Designing a minibinder against an Hpt domain-containing protein

The target is an Hpt domain-containing protein from Bdellovibrionota.

Target sequence: MEVPEAMQTRYVERRKQDLEVCRKNLALQKFSELEKVGHQLKGNGVTFGFDDISVIGKRMEVAAAEANVHEMEKALKDLSHWVKQHLN

Starting binder sequence: FDPFKKALKNFSNRVKDLIEKGYDKSNLDYLYNLKAEQEAAYQDMLKEWNKLEAEGSEEAEKKLEELKGLVDELFTIYGDTNEMIREAEAQ

A model of the two together, with the target as the first chain:
């Protein structure tokens, strides 16, 4: 599907909010909330043109289902890096 | 945006139903049609997106944020539908 550049820009901006919420939820060990975000990113990343986001989303979904804090921290670090690279 | 939300609910329920019941190659025609319906819904959302961007008002900007959330949801369902297709084709 063809996605306008403005829509992709808003997608990147929304991931900043996800990152903040996910860091808070990880500190509170709210893995069900992390799993929901992981599922969303896994499902929608590739269609917005961001295959890396779908990969990160899958890692988050699996880590949340396993309550694996270490793997979740690694996935969120990668999400943070991705967001910084796409903000310009 | 009620028609968009109704369509998303319908798509979400159809995906959830197949996941719960299970799916295989016998579901491929259904899944291909479901995918095509989602693509058509995206085209309608894109038309509304373009209309709102051309309007340019503060009210239109608020509506764009809501519509972006609906597109996020549609593309999540679309990703699930495509994964189901890939799994069924591998059967």
């Amino acid at each position: 599907m063809e996605v306008p550049e403005a829509m992709q820009t808003r997608y990147v901006e929304r991931r900043k909010q996800d990152l903040e919420v996910c860091r808070k939820n990880l500190a509170l060990q709210k893995f069900s909330e992390l799993e929901k975000v992981g599922h969303q990113l896994k499902g929608n990343g590739v269609t917005f043109g961001f295959d890396d986001i779908s990969v990160i989303g899958k890692r988050m979904e699996v880590a949340a289902a396993e309550a694996n804090v270490h793997e979740m921290e690694k996935a969120l670090k990668d999400l943070s890096h991705w967001v910084k690279q796409h903000l310009n | 945006f009620d028609p968009f939300k109704k369509a998303l609910k319908n798509f979400s329920n159809r995906v959830k139903d197949l996941i719960e019941k299970g799916y295989d190659k016998s579901n491929l025609d259904y899944l291909y049609n479901l995918k095509a319906e989602q693509e058509a819904a995206y085209q309608d959302m894109l038309k509304e997106w373009n209309k709102l961007e051309a309007e340019g008002s503060e009210e239109a900007e608020k509506k764009l944020e809501e519509l972006k959330g609906l597109v996020d949801e549609l593309f999540t369902i679309y990703g699930d539908t495509n994964e189901m297709i890939r799994e069924a084709e591998a059967q």

Every structure here is predicted, and every binding outcome is inferred from those structures rather than measured.

1. The first change is Y78F, in helix 3 of the binder, where the tyrosine rests against M1 and T47 of the target. According to the model, Y78F likely diminishes binding. The phenylalanine touches the same residues, so the contacts do not explain the loss, although the missing hydroxyl may have suited a partly exposed position. The starting design remains the current lead.

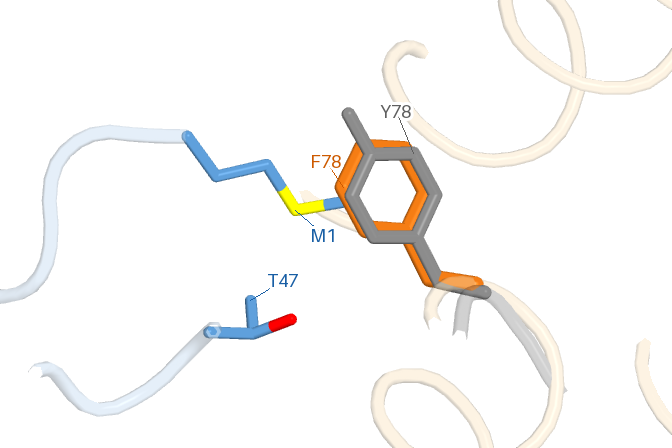
Y78F beside target M1 and T47, with the old side chain in gray, the new one in orange and the target's residues in blue. Only one of the repeated predictions is pictured each time, with dashes for its possible hydrogen bonds; the text goes by what most predictions agree on, which may be fewer bonds.

2. E65W replaces a helix 3 glutamate that forms salt bridges with target R10 and R14. The predicted outcome is a loss of affinity. The tryptophan lies against target E13 and R14, and its backbone hydrogen-bonds to R14, but the salt bridges are gone, as is a more distant one between binder E83 and target K42. A bulky, neutral ring probably suits these arginines less well than a carboxylate does. E65 is kept.

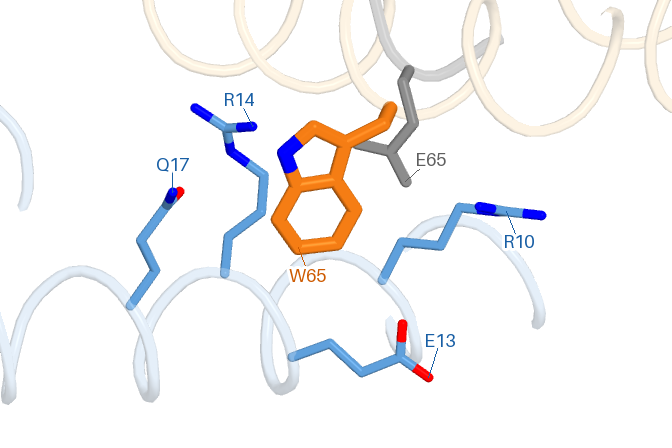
E65W with target R10, E13, R14 and Q17.

3. E39D shortens a helix 2 glutamate that touches target M1. On a first reading of the prediction, the change seems to hurt binding. The mutant cannot be placed reliably on the target, so its contacts are unknown. Since aspartate keeps the negative charge, the loss may reflect its shorter reach or its lower tendency to form a helix. The current lead stands.

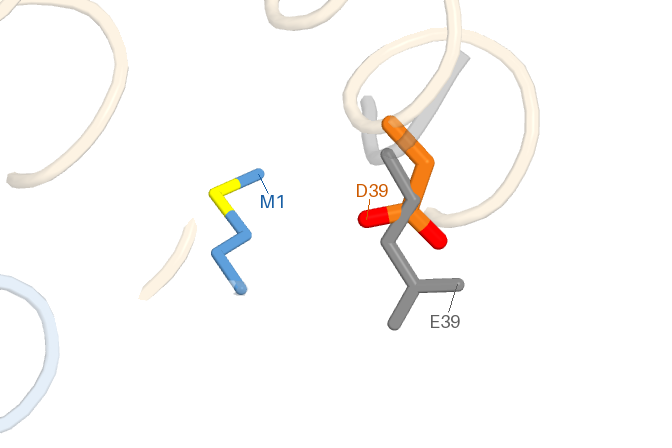
E39D near target M1.

4. G69W puts a large side chain on helix 3, where the glycine only grazes target R14. In this mutant, interaction with the target is expected to be disfavored. The tryptophan does settle against R14, but target R10 loses its contact with binder L64 and its salt bridge with binder E65, and now lies near the positive charge of binder K68. The added packing apparently costs more among its neighbors than it gains, and the glycine stays.

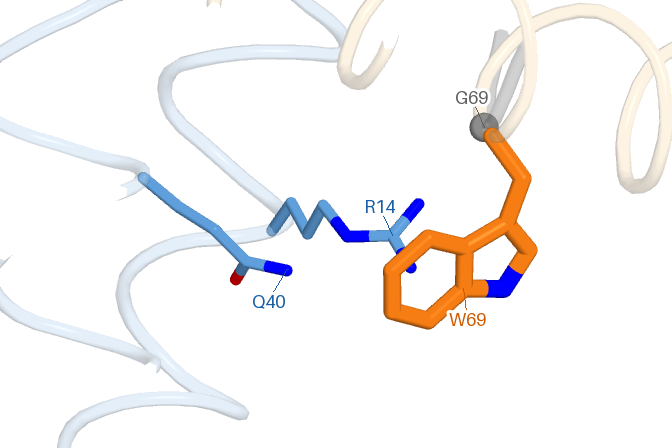
G69W with target R14 and Q40.

5. F75Q exchanges an aromatic ring for a polar amide in helix 3, where the phenylalanine nestles among target M1, V3, N44, T47 and F48. Judged against the current lead, F75Q confers greatly diminished binding in the model. No dependable bound arrangement emerges. Glutamine is flexible and costly to strip of water, so it probably cannot replace the ring on this largely nonpolar patch. The change is dropped.

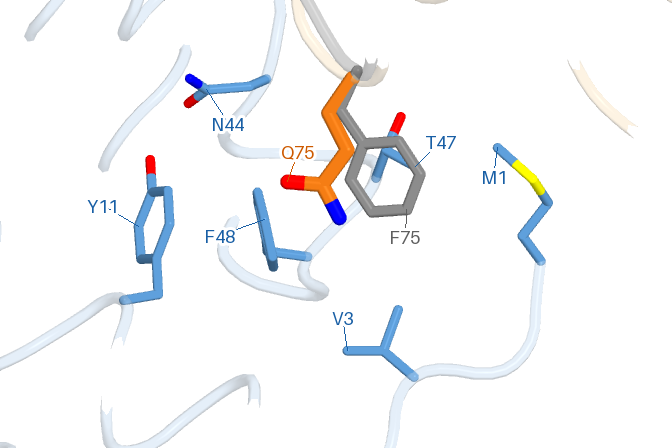
F75Q, laid onto the earlier design's pose, among target M1, V3, Y11, N44, T47 and F48.

6. L64R introduces a positive charge in helix 3, where the leucine leans on target R10. Compared with the current lead, it produces much looser predicted binding. The model leaves the mutant's position on the target uncertain. A plausible cause is repulsion, since the new arginine would sit next to one of the target's own. L64 is retained.

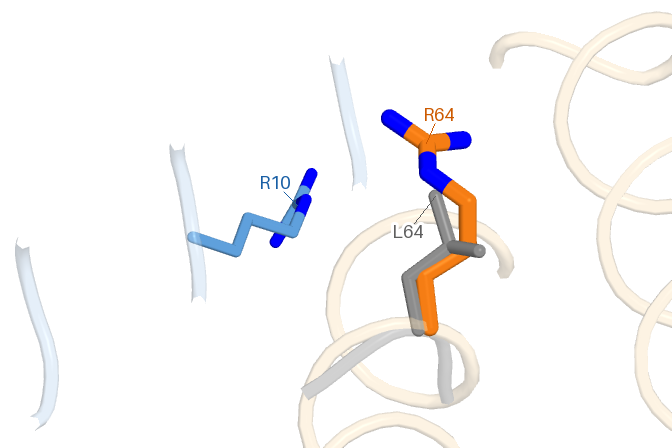
L64R, laid onto the earlier design's pose, beside target R10.

7. E83Q removes the charge from a helix 3 glutamate that forms a salt bridge with target K42. From what the model says, this likely weakens binding. The glutamine finds no lasting partner on the target. Because the two side chains are nearly the same size, the comparison suggests that the charge itself is what counts. The glutamate stays.

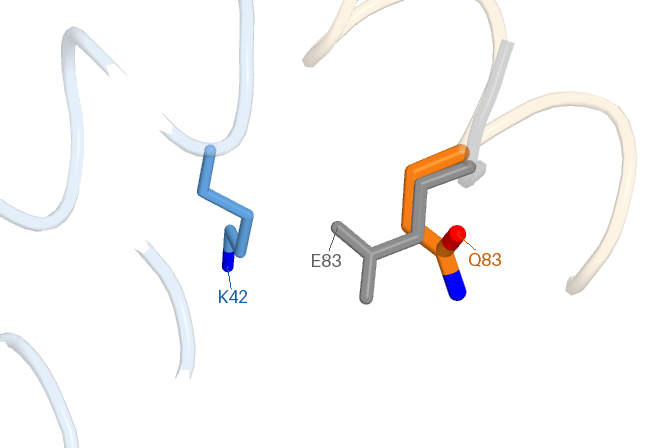
E83Q near target K42.

8. T76N alters a helix 3 threonine that touches target H39 and Q40 and hydrogen-bonds to target N44. The prediction is a large loss of affinity. The resulting complex is too uncertain for new contacts to be read. Asparagine can also form hydrogen bonds, but it holds its polar atoms farther out and lacks the methyl group, so it may fail to reproduce the threonine's fit. The current lead is unchanged.

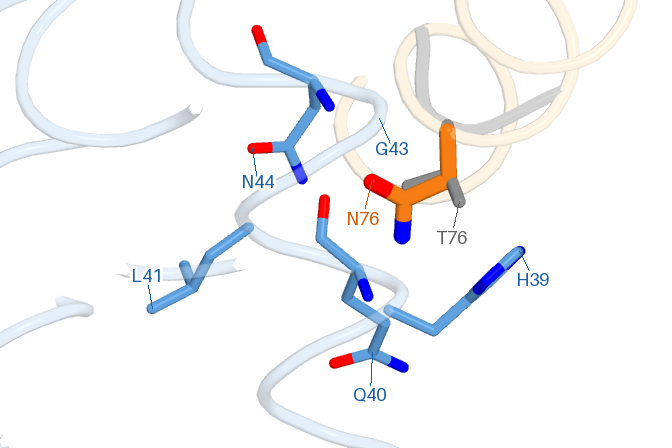
T76N, laid onto the earlier design's pose, with target H39, Q40, L41, G43 and N44.

9. F75Y adds a hydroxyl to the binder ring that sits among target M1, V3, N44, T47 and F48. With this change, interaction is predicted to be strongly disfavored. The model settles on no trustworthy placement. The hydroxyl may be crowded, or buried without a partner. Together with F75Q, this suggests that the site needs a nonpolar side chain and that an aromatic ring alone is not enough. F75 is kept.

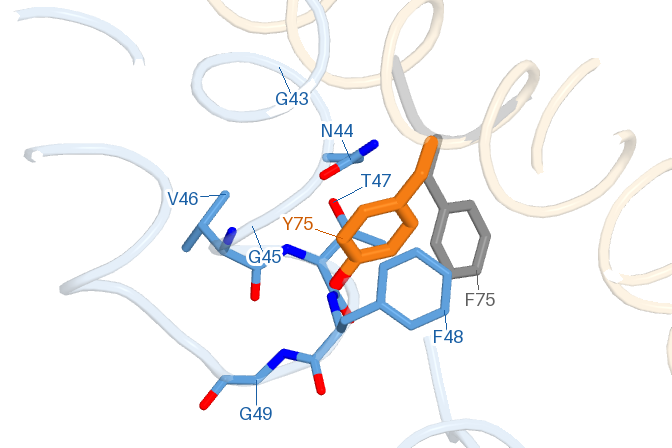
F75Y, laid onto the earlier design's pose, beside target residues G43 through G49.

10. E39K reverses the charge of the helix 2 glutamate that lies against target M1. Set against the current lead, it confers far weaker computed binding. As with E39D, no reliable complex is obtained. Lysine may be repelled by the amino terminus of the target chain, but charge cannot account for the aspartate result, so both the shape and the charge of glutamate probably matter. The change is discarded.

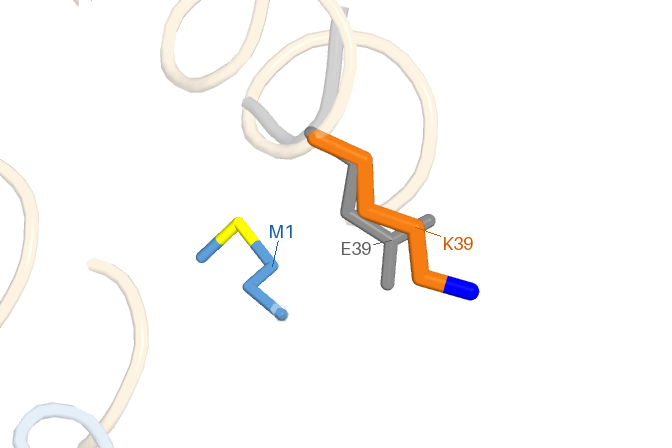
E39K, laid onto the earlier design's pose, near target M1.

11. D72E lengthens a helix 3 aspartate that forms salt bridges with target R14 and R15 and touches target F48. Compared with the current lead, it produces much tighter predicted binding. The glutamate keeps these contacts and also packs against target Y11 and R14. Its extra methylene probably lets it fill the space while still reaching the arginines. The gain comes even though binder K68 now lies close to the like charge of target R10. This mutant becomes the current lead.

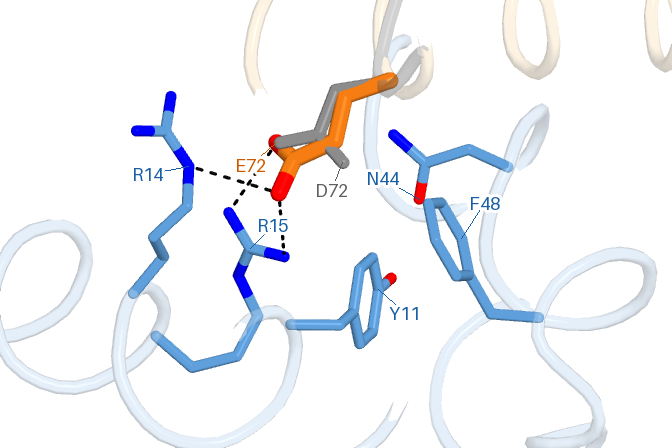
D72E with target Y11, R14, R15, N44 and F48.

12. K68Q, made on the lead carrying D72E, replaces a helix 3 lysine that presses against target R10 and R14, bringing its positive charge close to theirs. The model indicates that K68Q likely enhances binding by a large margin. The glutamine still lies against those arginines and hydrogen-bonds to the backbone of target M7, while binder E72 gains a backbone hydrogen bond to target N44. Relief of repulsion and the new hydrogen bonds probably both contribute. The mutant with D72E and K68Q becomes the current lead.

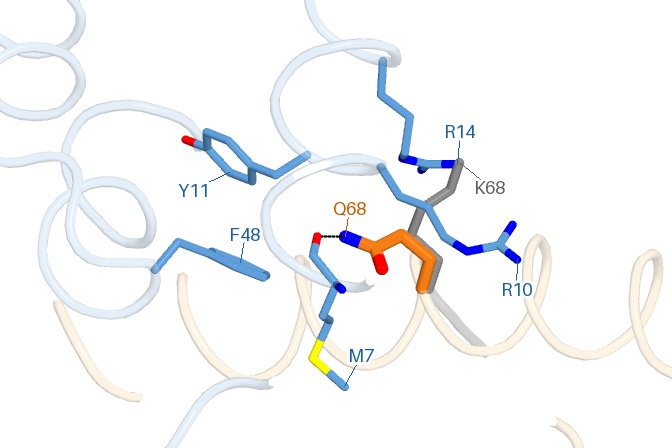
K68Q with target M7, R10, Y11, R14 and F48.

13. E65D shortens the binder glutamate that pairs with target R10 and R14. The predicted outcome is essentially no change in affinity. The aspartate holds the salt bridge to R10 but gives up the one to R14. That bridge seems dispensable in this design, perhaps because binder E72 also engages R14. Unlike the tryptophan tried earlier, aspartate preserves a negative charge beside R10. The current lead keeps E65.

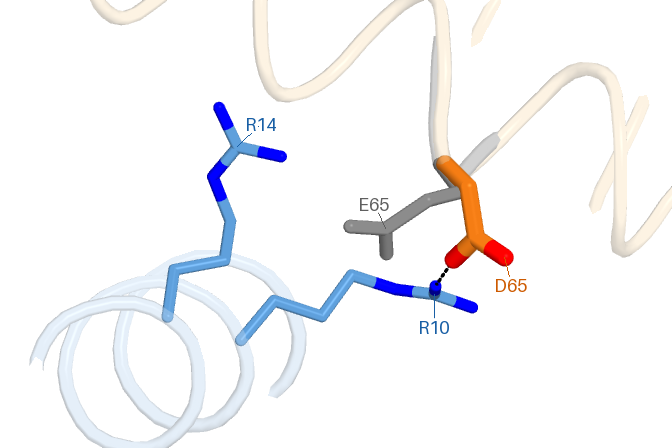
E65D with target R10 and R14.

14. E61D shortens another helix 3 glutamate, which forms a salt bridge with target R10. At a glance, the modelled change seems neutral for binding. The aspartate makes the same salt bridge, probably because the long, flexible arginine can accommodate a shorter partner. The change is not carried forward.

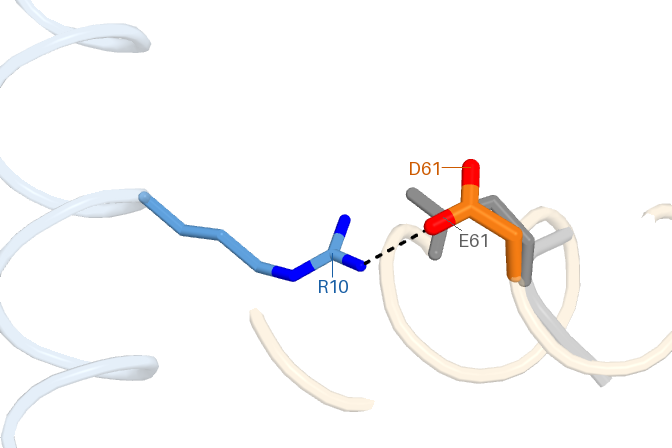
E61D beside target R10.

15. E61Q keeps the length of that glutamate but removes the charge that pairs it with target R10. In this mutant, interaction with the target is expected to be about the same. The glutamine forms a hydrogen bond to R10 in place of the salt bridge. In contrast to binder position 83, charge appears unnecessary here, possibly because binder E65 already pairs with R10. The current lead stands.

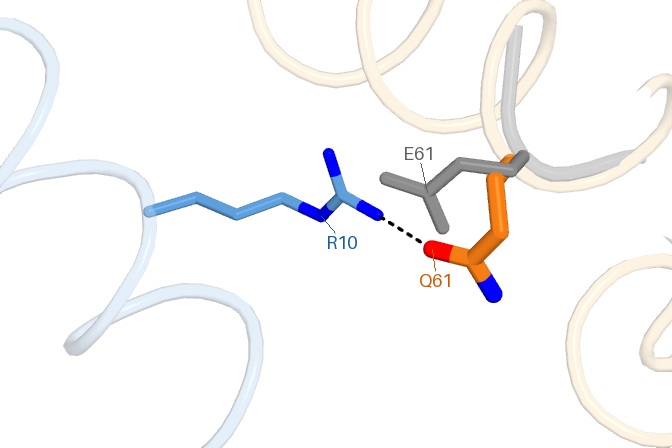
E61Q beside target R10.

16. A88V enlarges an alanine near the end of helix 3 that has no persistent contact with the target. Judged against the current lead, it confers no appreciable change in predicted binding. The valine likewise stays out of steady contact, so the position probably lies too far from the interface for the added bulk to matter. A88 is retained.

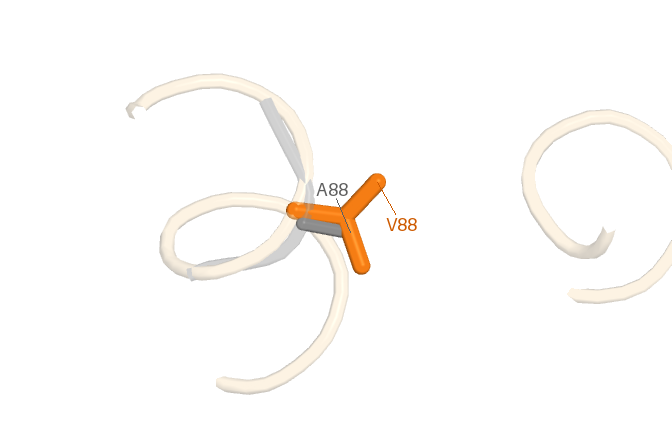
A88V, with no target residue close enough to be drawn.

17. E61M puts a nonpolar side chain in place of the binder glutamate paired with target R10. Compared with the current lead, it produces roughly equivalent binding in the model. The methionine only brushes R10, while binder L64 comes into contact with that arginine. Since aspartate, glutamine and methionine all serve about as well as glutamate, the salt bridge at position 61 probably contributes little. The change is not adopted.

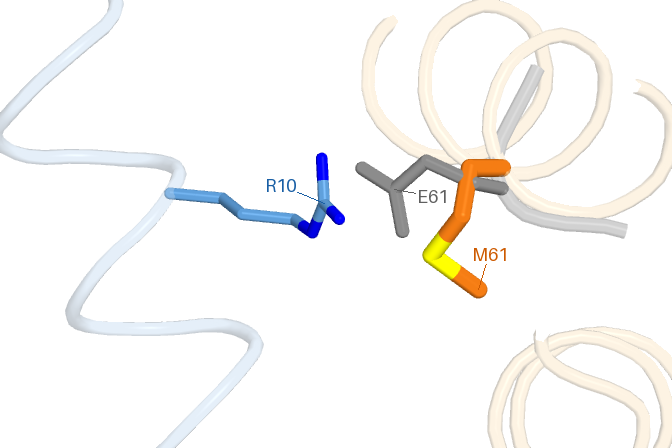
E61M beside target R10.

The best design overall carries D72E and K68Q. It is predicted to bind far better than the starting design, and its interface is modelled with confidence.

Final binder sequence: FDPFKKALKNFSNRVKDLIEKGYDKSNLDYLYNLKAEQEAAYQDMLKEWNKLEAEGSEEAEKKLEELQGLVEELFTIYGDTNEMIREAEAQ

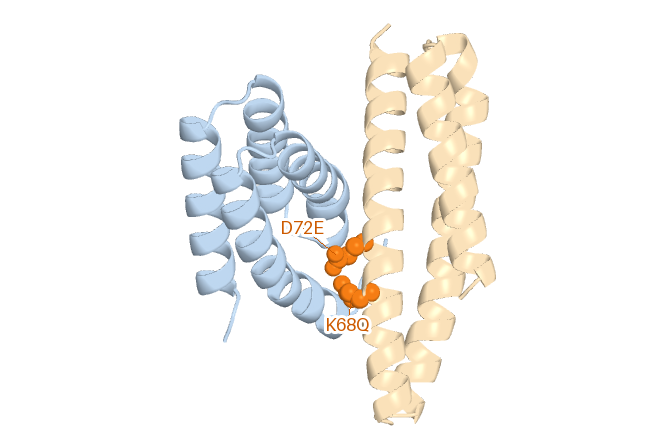
The whole final complex, with the target in pale blue, the binder in pale orange and the side chains changed by D72E and K68Q as orange spheres.

The predictions favor a binder whose helix 3 meets target R10, R14 and R15 with acidic or neutral side chains. Binder position 72 does better with glutamate than aspartate, pairing with target R14 and R15 while lying against Y11 and F48. Binder position 68 favors a neutral glutamine that can hydrogen-bond to the backbone of target M7. Negative charge is also favored at binder position 83, opposite target K42, and at position 65, where either acid serves. Binder positions 61 and 88 tolerate the changes tried.

Elsewhere the predictions favor a precise fit: a nonpolar phenylalanine at binder position 75 against target M1, V3, T47 and F48, a threonine at 76 to hydrogen-bond with target N44, and a tyrosine at 78 and a glutamate at 39 beside target M1. Binder Y42, L46 and W49 cover the target's amino-terminal stretch, while binder V71 touches target M7 and F48 and binder D80 hydrogen-bonds to target H39, though none of these positions is tested by a mutant. The changes to avoid, by these predictions, are positive charge at binder positions 39, 64 and 68, polar groups at 75, tryptophan at 65 or 69, loss of the charge at 83, and even the conservative substitutions tried at 39, 76 and 78.